Minibinder design against a Negativicutes relaxase domain

The surface that the binder covers is a largely helical, largely hydrophobic patch with a few charged side chains and adjoining loops. It belongs to a relaxase/mobilization nuclease domain-containing protein from Negativicutes, and the binder is a 63-residue miniprotein. All structures and binding outcomes here come from prediction rather than experiment.

Target sequence: MAIFKIEPHEQYTLKGMLDYISDATVHDNQILFTDALYAINTNPLYDMMIIKLLNCKTAGVQYKQITLSLNEEESERQTDFICLCQEAAWLLYNYTHCQIAYAVHGNTDNLHTHFILNSVSYLDGHKLHLGWQDTAYLKGKINALLQRYNFSLIVSKEYISR

Starting binder sequence: MKYKLKKDKNGLYSEKDILEVFKELKKNFPDKSNSFIAVKVKEFLHNQDVPFEFIIEQLKKKF

This is the structural model for those sequences.
Amino acid sequence: MAIFKIEPHEQYTLKGMLDYISDATVHDNQILFTDALYAINTNPLYDMMIIKLLNCKTAGVQYKQITLSLNEEESERQTDFICLCQEAAWLLYNYTHCQIAYAVHGNTDNLHTHFILNSVSYLDGHKLHLGWQDTAYLKGKINALLQRYNFSLIVSKEYISR
Amino acid sequence: MKYKLKKDKNGLYSEKDILEVFKELKKNFPDKSNSFIAVKVKEFLHNQDVPFEFIIEQLKKKF
């Protein structure tokens, strides 16, 4: 089954998290793809900090981290997964109106991607909140993408009961 | 200068340094909007050849 998770805690500062997902030495040179939406890919930190400063919202939660992982058997399909993650990034971007930086990793047996979303929206400066209803909605949309690419789905109680 | 601004191995300032730059600019230009100051922070962050002290001096001549 695929894993889709909104991480409950910040393990790093925003800079630390962005550095972590892009650090090839940590990931055995298996960073397969990186991109950013409404930010410069090579330096998303500065663009994200400017949005916070423009909206006077520099305290509290700094980012949301979302992880998407494939099962081990499907993790040979790197190009297909990269394409899926690009679509997932646009989905998250259009849903949240927050800047996103993400990296696709192949340094484990499971292909996975970390999406780092700014906690302050570029559109209206609101603080991003993703509750259980948002999680359920996003899982449904990600499952539609997974199905289109013929990947295993995220299993949840809502989908099991159908 | 009171604040030591140091880039990391990748040529990036930390969040703390970015916030200190914002605070220092706001202190020197208290009548300017937060949006004006944020734009000047952006200009500083992308102008890697000029020390922050010289940016302050240039802005004081202009504003």

In the starting model, the binder's first two helices and the loop before them face target Y46, M49, I50, L53 and L54, while binder D8 and E15 meet target K15. Each candidate is made from the working design, meaning the best so far, and is compared with it. Substitutions always refer to the binder.

N28I leaves the binder's predicted hold on the target much looser than that of the working design. Binder N28, in helix 1, has no steady contact with the target, yet with isoleucine there the binder has no reliable placement. The contacts do not explain this. One possibility is that a hydrophobic, beta-branched residue suits this part of the helix poorly.

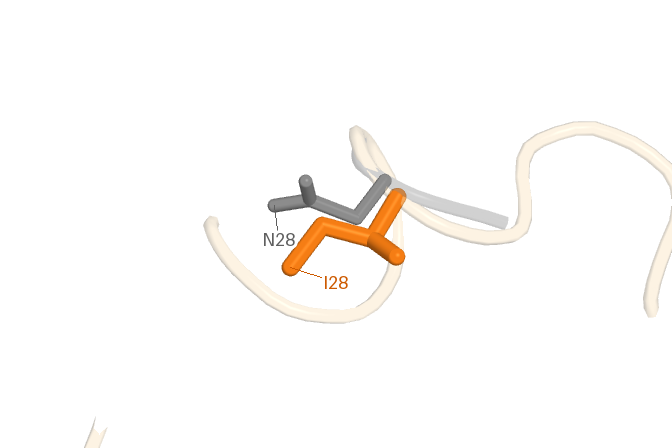
N28I overlaid on the earlier pose, with the old side chain gray and the new one orange; target residues are blue in close-ups, though none is near enough to appear here. Throughout, dashed lines are the polar contacts of just the one model drawn; a bond that most other predictions lack is treated as absent in the text.

If A38M/K42L were made, binding would probably be severely compromised. Both positions are in helix 2, where binder A38 sits against target L53 and L54 and binder K42 lies on target I50. The candidate yields no trustworthy complex. Methionine may be too large for the space alanine fills, and leucine removes a charge and changes the shape beside I50, but the two effects cannot be separated.

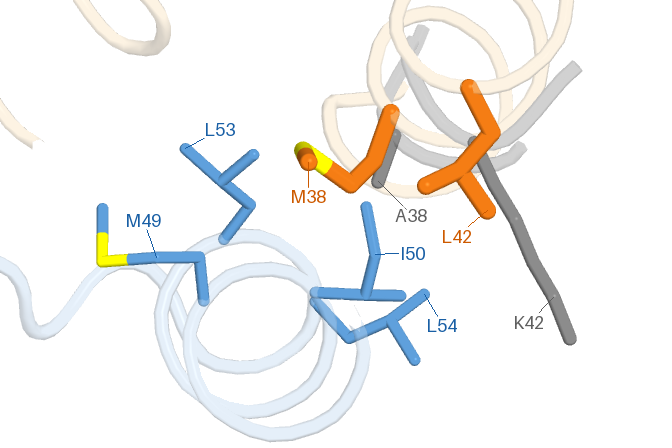
A38M/K42L overlaid on the earlier pose, with target M49, I50, L53 and L54.

With S33V/V41I, predicted binding deteriorates sharply. Binder S33 is a loop residue with no lasting target contact, whereas V41 in helix 2 rests on target I50 and L53. No dependable binding mode remains. The extra carbon of isoleucine could crowd a close fit, or valine could disturb the loop leading into helix 2.

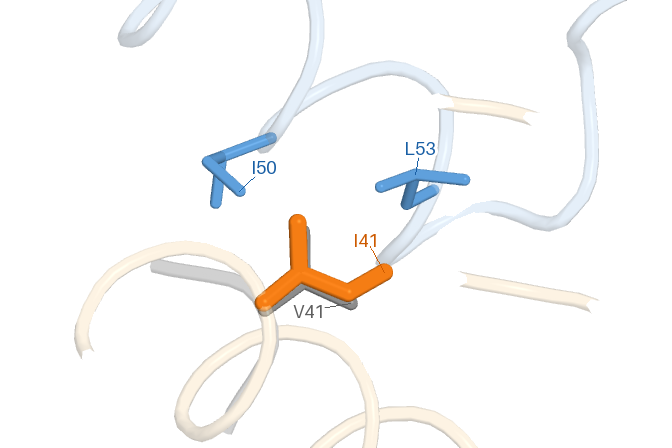
V41I overlaid on the earlier pose, beside target I50 and L53.

Carrying S14N/K42R, the binder forms a modelled interaction far weaker than that of the working design. Binder S14, just before helix 1, only grazes target K15, and binder K42 contacts target I50. The new placement is too uncertain to read contacts from. Arginine keeps the positive charge but has a broader tip that may fit less well, although the loop substitution could equally be responsible.

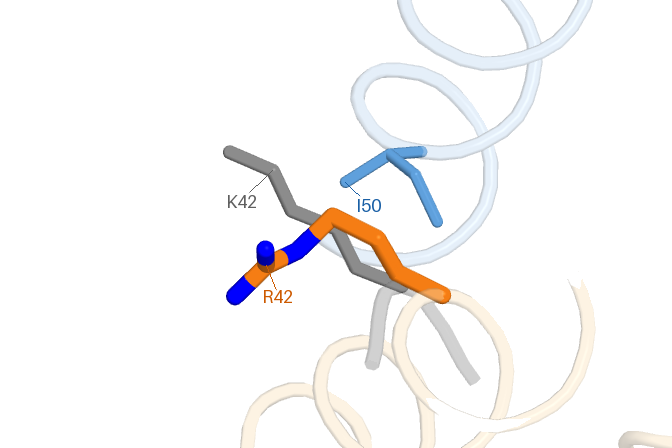
K42R overlaid on the earlier pose, next to target I50.

Against this target, L45E makes for a much worse predicted binder. Binder L45, in helix 2, lies against target Y46, and with glutamate in its place the complex is no longer modelled with confidence. The likely reason is that a carboxylate is costly to bury and cannot replace leucine's nonpolar contact with an aromatic ring.

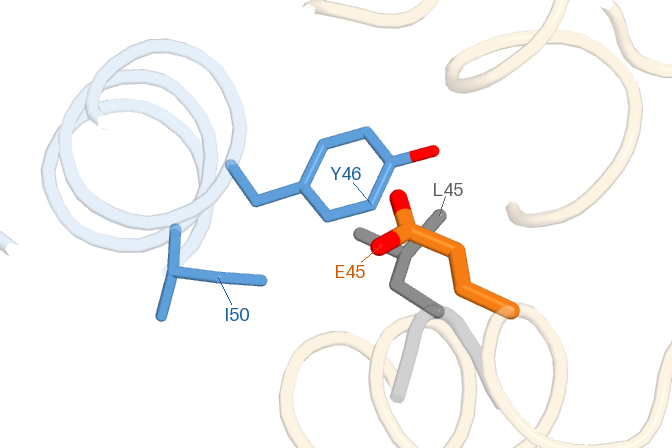
L45E overlaid on the earlier pose, with target Y46 and I50.

The change Y13T is expected to loosen the binder's hold greatly. Binder Y13, in the loop before helix 1, makes a backbone hydrogen bond with target Y46, and the threonine candidate has no convincing bound position. Threonine retains the backbone atoms, so the tyrosine ring may be needed to keep the loop in a shape that allows the bond.

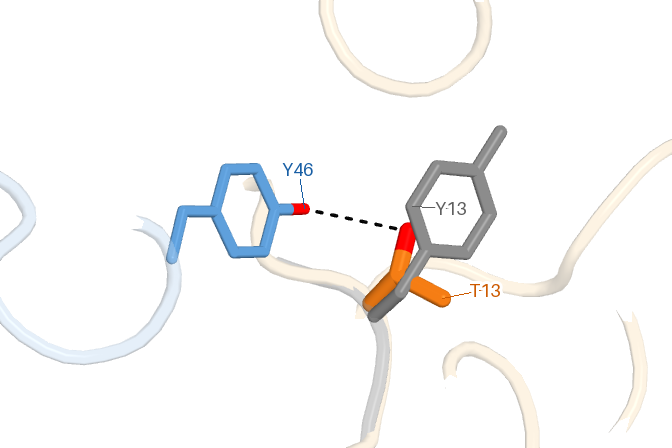
Y13T, shown with target Y46.

D8N/E15R leaves the predicted grip far looser. Binder D8, in the loop, forms a salt bridge with target K15, though it also lies near the like charge of target D19. Binder E15, in helix 1, hydrogen-bonds to the backbone of target L14 and K15 and touches target K15, L45 and M49. The candidate cannot be placed reliably. Removing two negative charges and adding a positive one near a lysine is plausibly unfavorable, and arginine cannot accept hydrogen bonds as glutamate does. Neither substitution is tested alone.

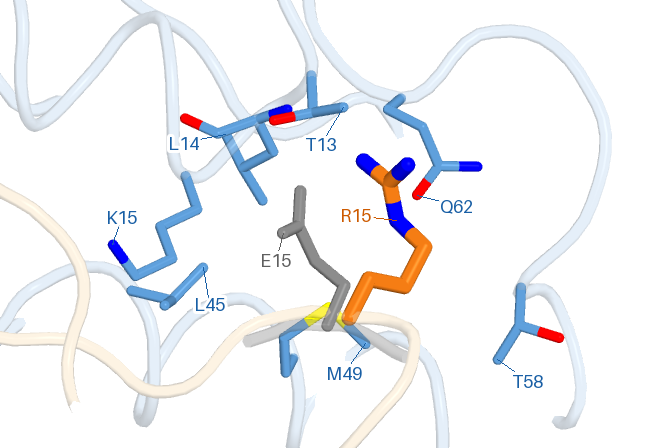
E15R overlaid on the earlier pose, with target residues including L14, K15, L45 and M49.

If E20L/K62E were introduced, binding would probably suffer badly. Neither binder E20 in helix 1 nor K62 in helix 3 is in steady contact with the target, but the modelled complex becomes unreliable. Contacts offer no explanation, and any effect through the binder's own fold or charge is conjecture.

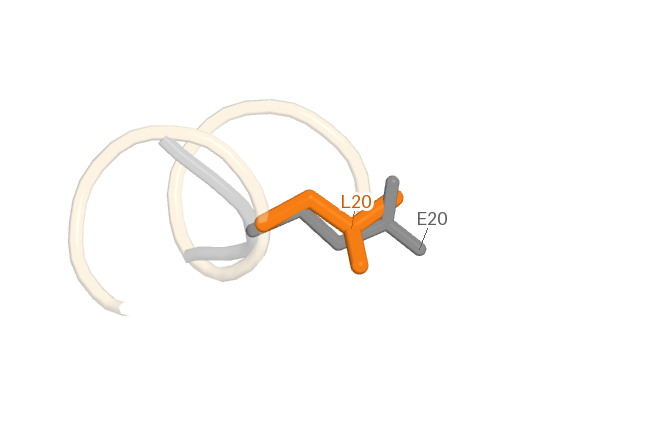
E20L overlaid on the earlier pose, with no target residue near enough to draw.

With L19I/H46Y, predicted binding improves, and this candidate becomes the working design. In helix 1, binder I19 keeps the contacts that leucine has with target M49 and T58. In helix 2, binder H46 has no steady partner, whereas the new tyrosine lies against target I40 and Y46 and hydrogen-bonds to target D47. Binder A38 meanwhile loses its contact with target L53. A larger ring tipped with a hydroxyl suits this mix of nonpolar and acidic neighbors, which suggests a source for the gain, though the two substitutions arrive together.

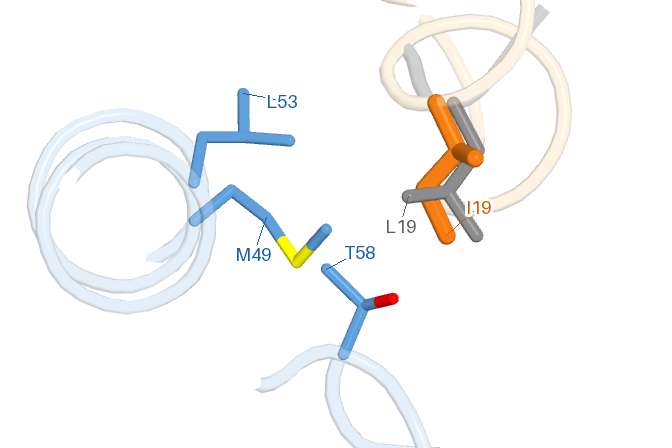
L19I, shown with target M49, L53 and T58.

Carrying L12I, the binder forms a stronger predicted interaction than the working design does, and the substitution is kept. In the working design, binder L12 in the loop touches target Y46. Isoleucine keeps that contact and adds target K15, and the neighboring binder Y13 now also rests against target Y46. Moving the branch closer to the backbone appears to seat the loop more snugly between the lysine chain and the aromatic ring.

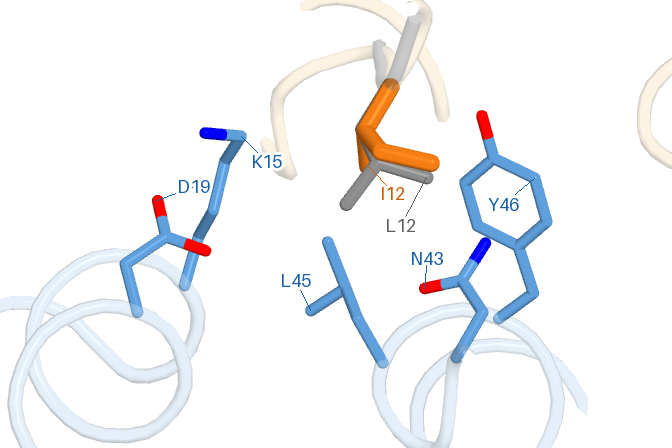
L12I among target K15, D19, N43, L45 and Y46.

K42R/F54K makes for a far poorer binder in the prediction. Binder K42 contacts target I50, while binder F54 in helix 3 has no regular contact with the target. The candidate has no credible bound arrangement. Both candidates containing K42R fare badly, which casts suspicion on arginine, but each has a second substitution. Here, replacing phenylalanine with a charged residue could weaken the binder's own packing.

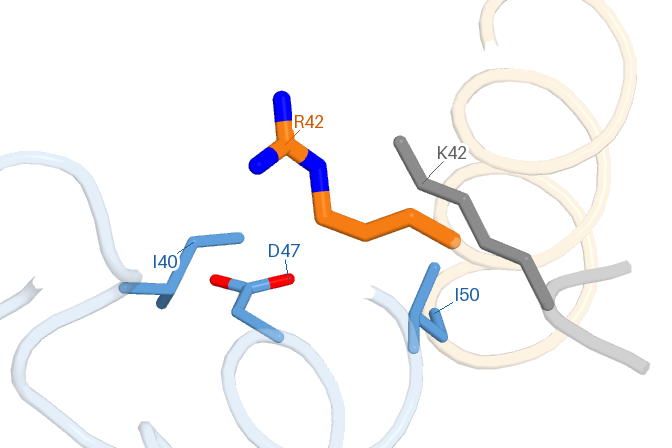
K42R, shown with target I40, D47 and I50.

The expected effect of F22N/Q48F is a much looser hold. Binder F22, in helix 1, covers target L53, and binder Q48, in the loop after helix 2, just brushes target Y46. With both replaced, the binder's position is unresolved. A small polar asparagine is probably a poor stand-in for a phenyl ring against leucine, although Q48F may contribute as well.

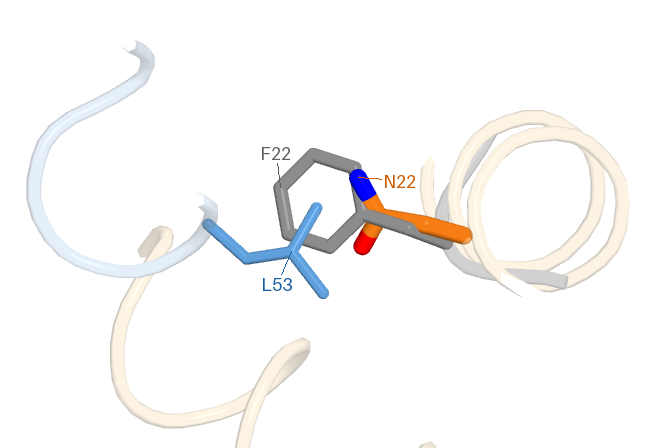
F22N overlaid on the earlier pose, beside target L53.

V39D/F52L leaves the predicted hold tighter, and both substitutions pass into the working design. Position 39 in binder helix 2 and position 52 in helix 3 have no steady target contact before or after, so the contacts do not account for the gain. An indirect effect on the binder's shape or charge is possible, and neither substitution can be credited individually.

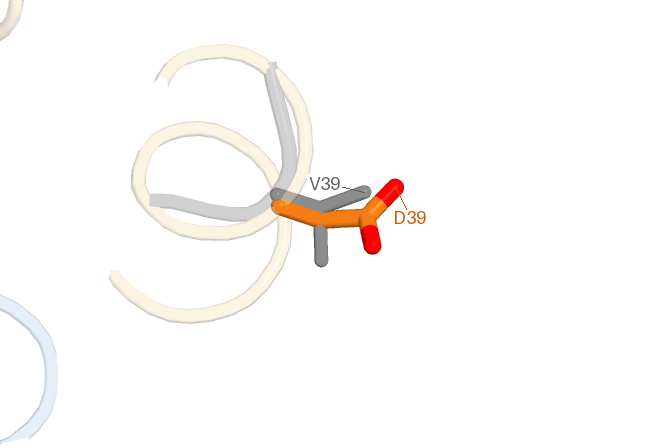
V39D, with no target residue near enough to draw.

If K6E/K62E were made, binding would probably be about the same, so the working design stays as it is. Binder position 6 in the early loop and position 62 in helix 3 lack steady target contacts as either lysine or glutamate. Tolerance of K62E here hints that E20L matters more in the earlier pair, though the surrounding sequence differs.

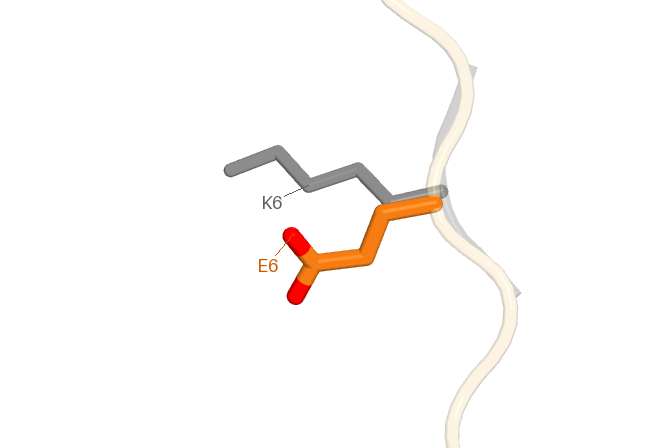
K6E, with no target residue in drawing range.

With Y46Q, predicted binding deteriorates relative to the working design. Binder Y46 contacts target I40 and Y46 and hydrogen-bonds to target D47, while glutamine keeps none of these steadily. This single substitution shows that the tyrosine contributes in the model. Glutamine and the original histidine can both form hydrogen bonds, so tyrosine's advantage probably lies in its reach and broad ring.

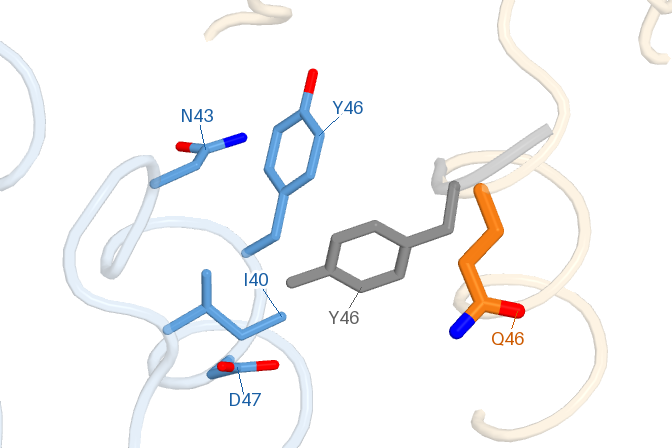
Y46Q, shown with target I40, N43, Y46 and D47.

Carrying E15T/V41L, the binder forms a far weaker modelled interaction. Binder E15 hydrogen-bonds to the backbone of target L14 and K15 and lies against target L14, K15, L45 and M49, whereas threonine keeps only the M49 contact. Binder V41 rests on target I50, but leucine there only skims target L53, and binder N34 loses target C56. Threonine seems too short to reach the backbone, and leucine may displace helix 2. Either or both could drive the loss.

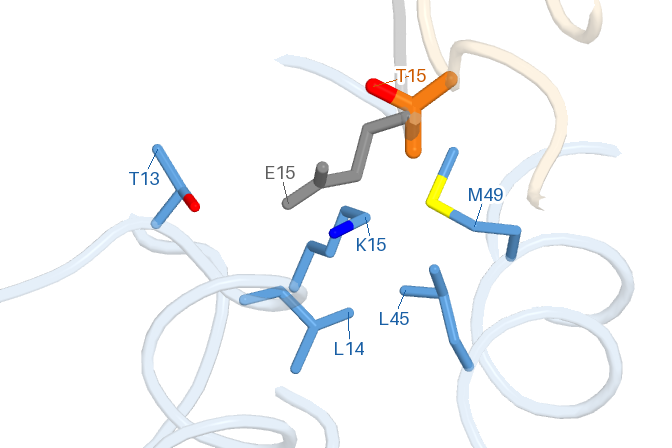
E15T, shown with target T13, L14, K15, L45 and M49.

The best design overall carries L12I/L19I/V39D/H46Y/F52L. It is predicted to bind far better than the starting design, and its interface is modelled with confidence.

Final binder sequence: MKYKLKKDKNGIYSEKDIIEVFKELKKNFPDKSNSFIADKVKEFLYNQDVPLEFIIEQLKKKF

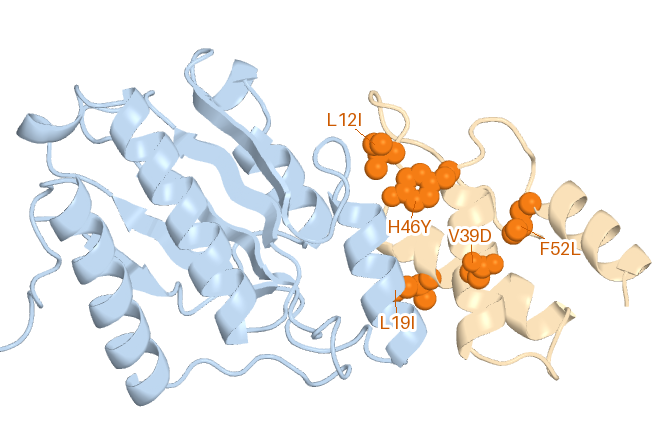
The whole final complex, with the target pale blue, the binder pale orange and side chains that differ from the start as orange spheres.

The predictions favor a binder that surrounds target Y46 with nonpolar and aromatic side chains, here binder I12, Y13, I18, L45 and Y46. Single substitutions support isoleucine over leucine at 12, tyrosine over threonine at 13, leucine over glutamate at 45, and tyrosine over glutamine at 46, where it also reaches target I40 and D47. The rest of the hydrophobic patch is met by binder I18 and I19 on target M49, F22 on target L53, small A38 on target L54, and V41 and the chain of K42 on target I50. Near target K15, the favored design has acidic side chains, with binder D8 forming the salt bridge and E15 reaching the target backbone.

The predictions argue against a negative charge at binder position 45 and against losing the rings at 13 and 46. With less certainty, because the substitutions come in pairs, they also disfavor larger residues at 38 and 41, replacing K42, a small polar residue at 22, and a short or positive side chain at 15. Positions away from the target need care too, since substitutions there can move predicted binding in either direction.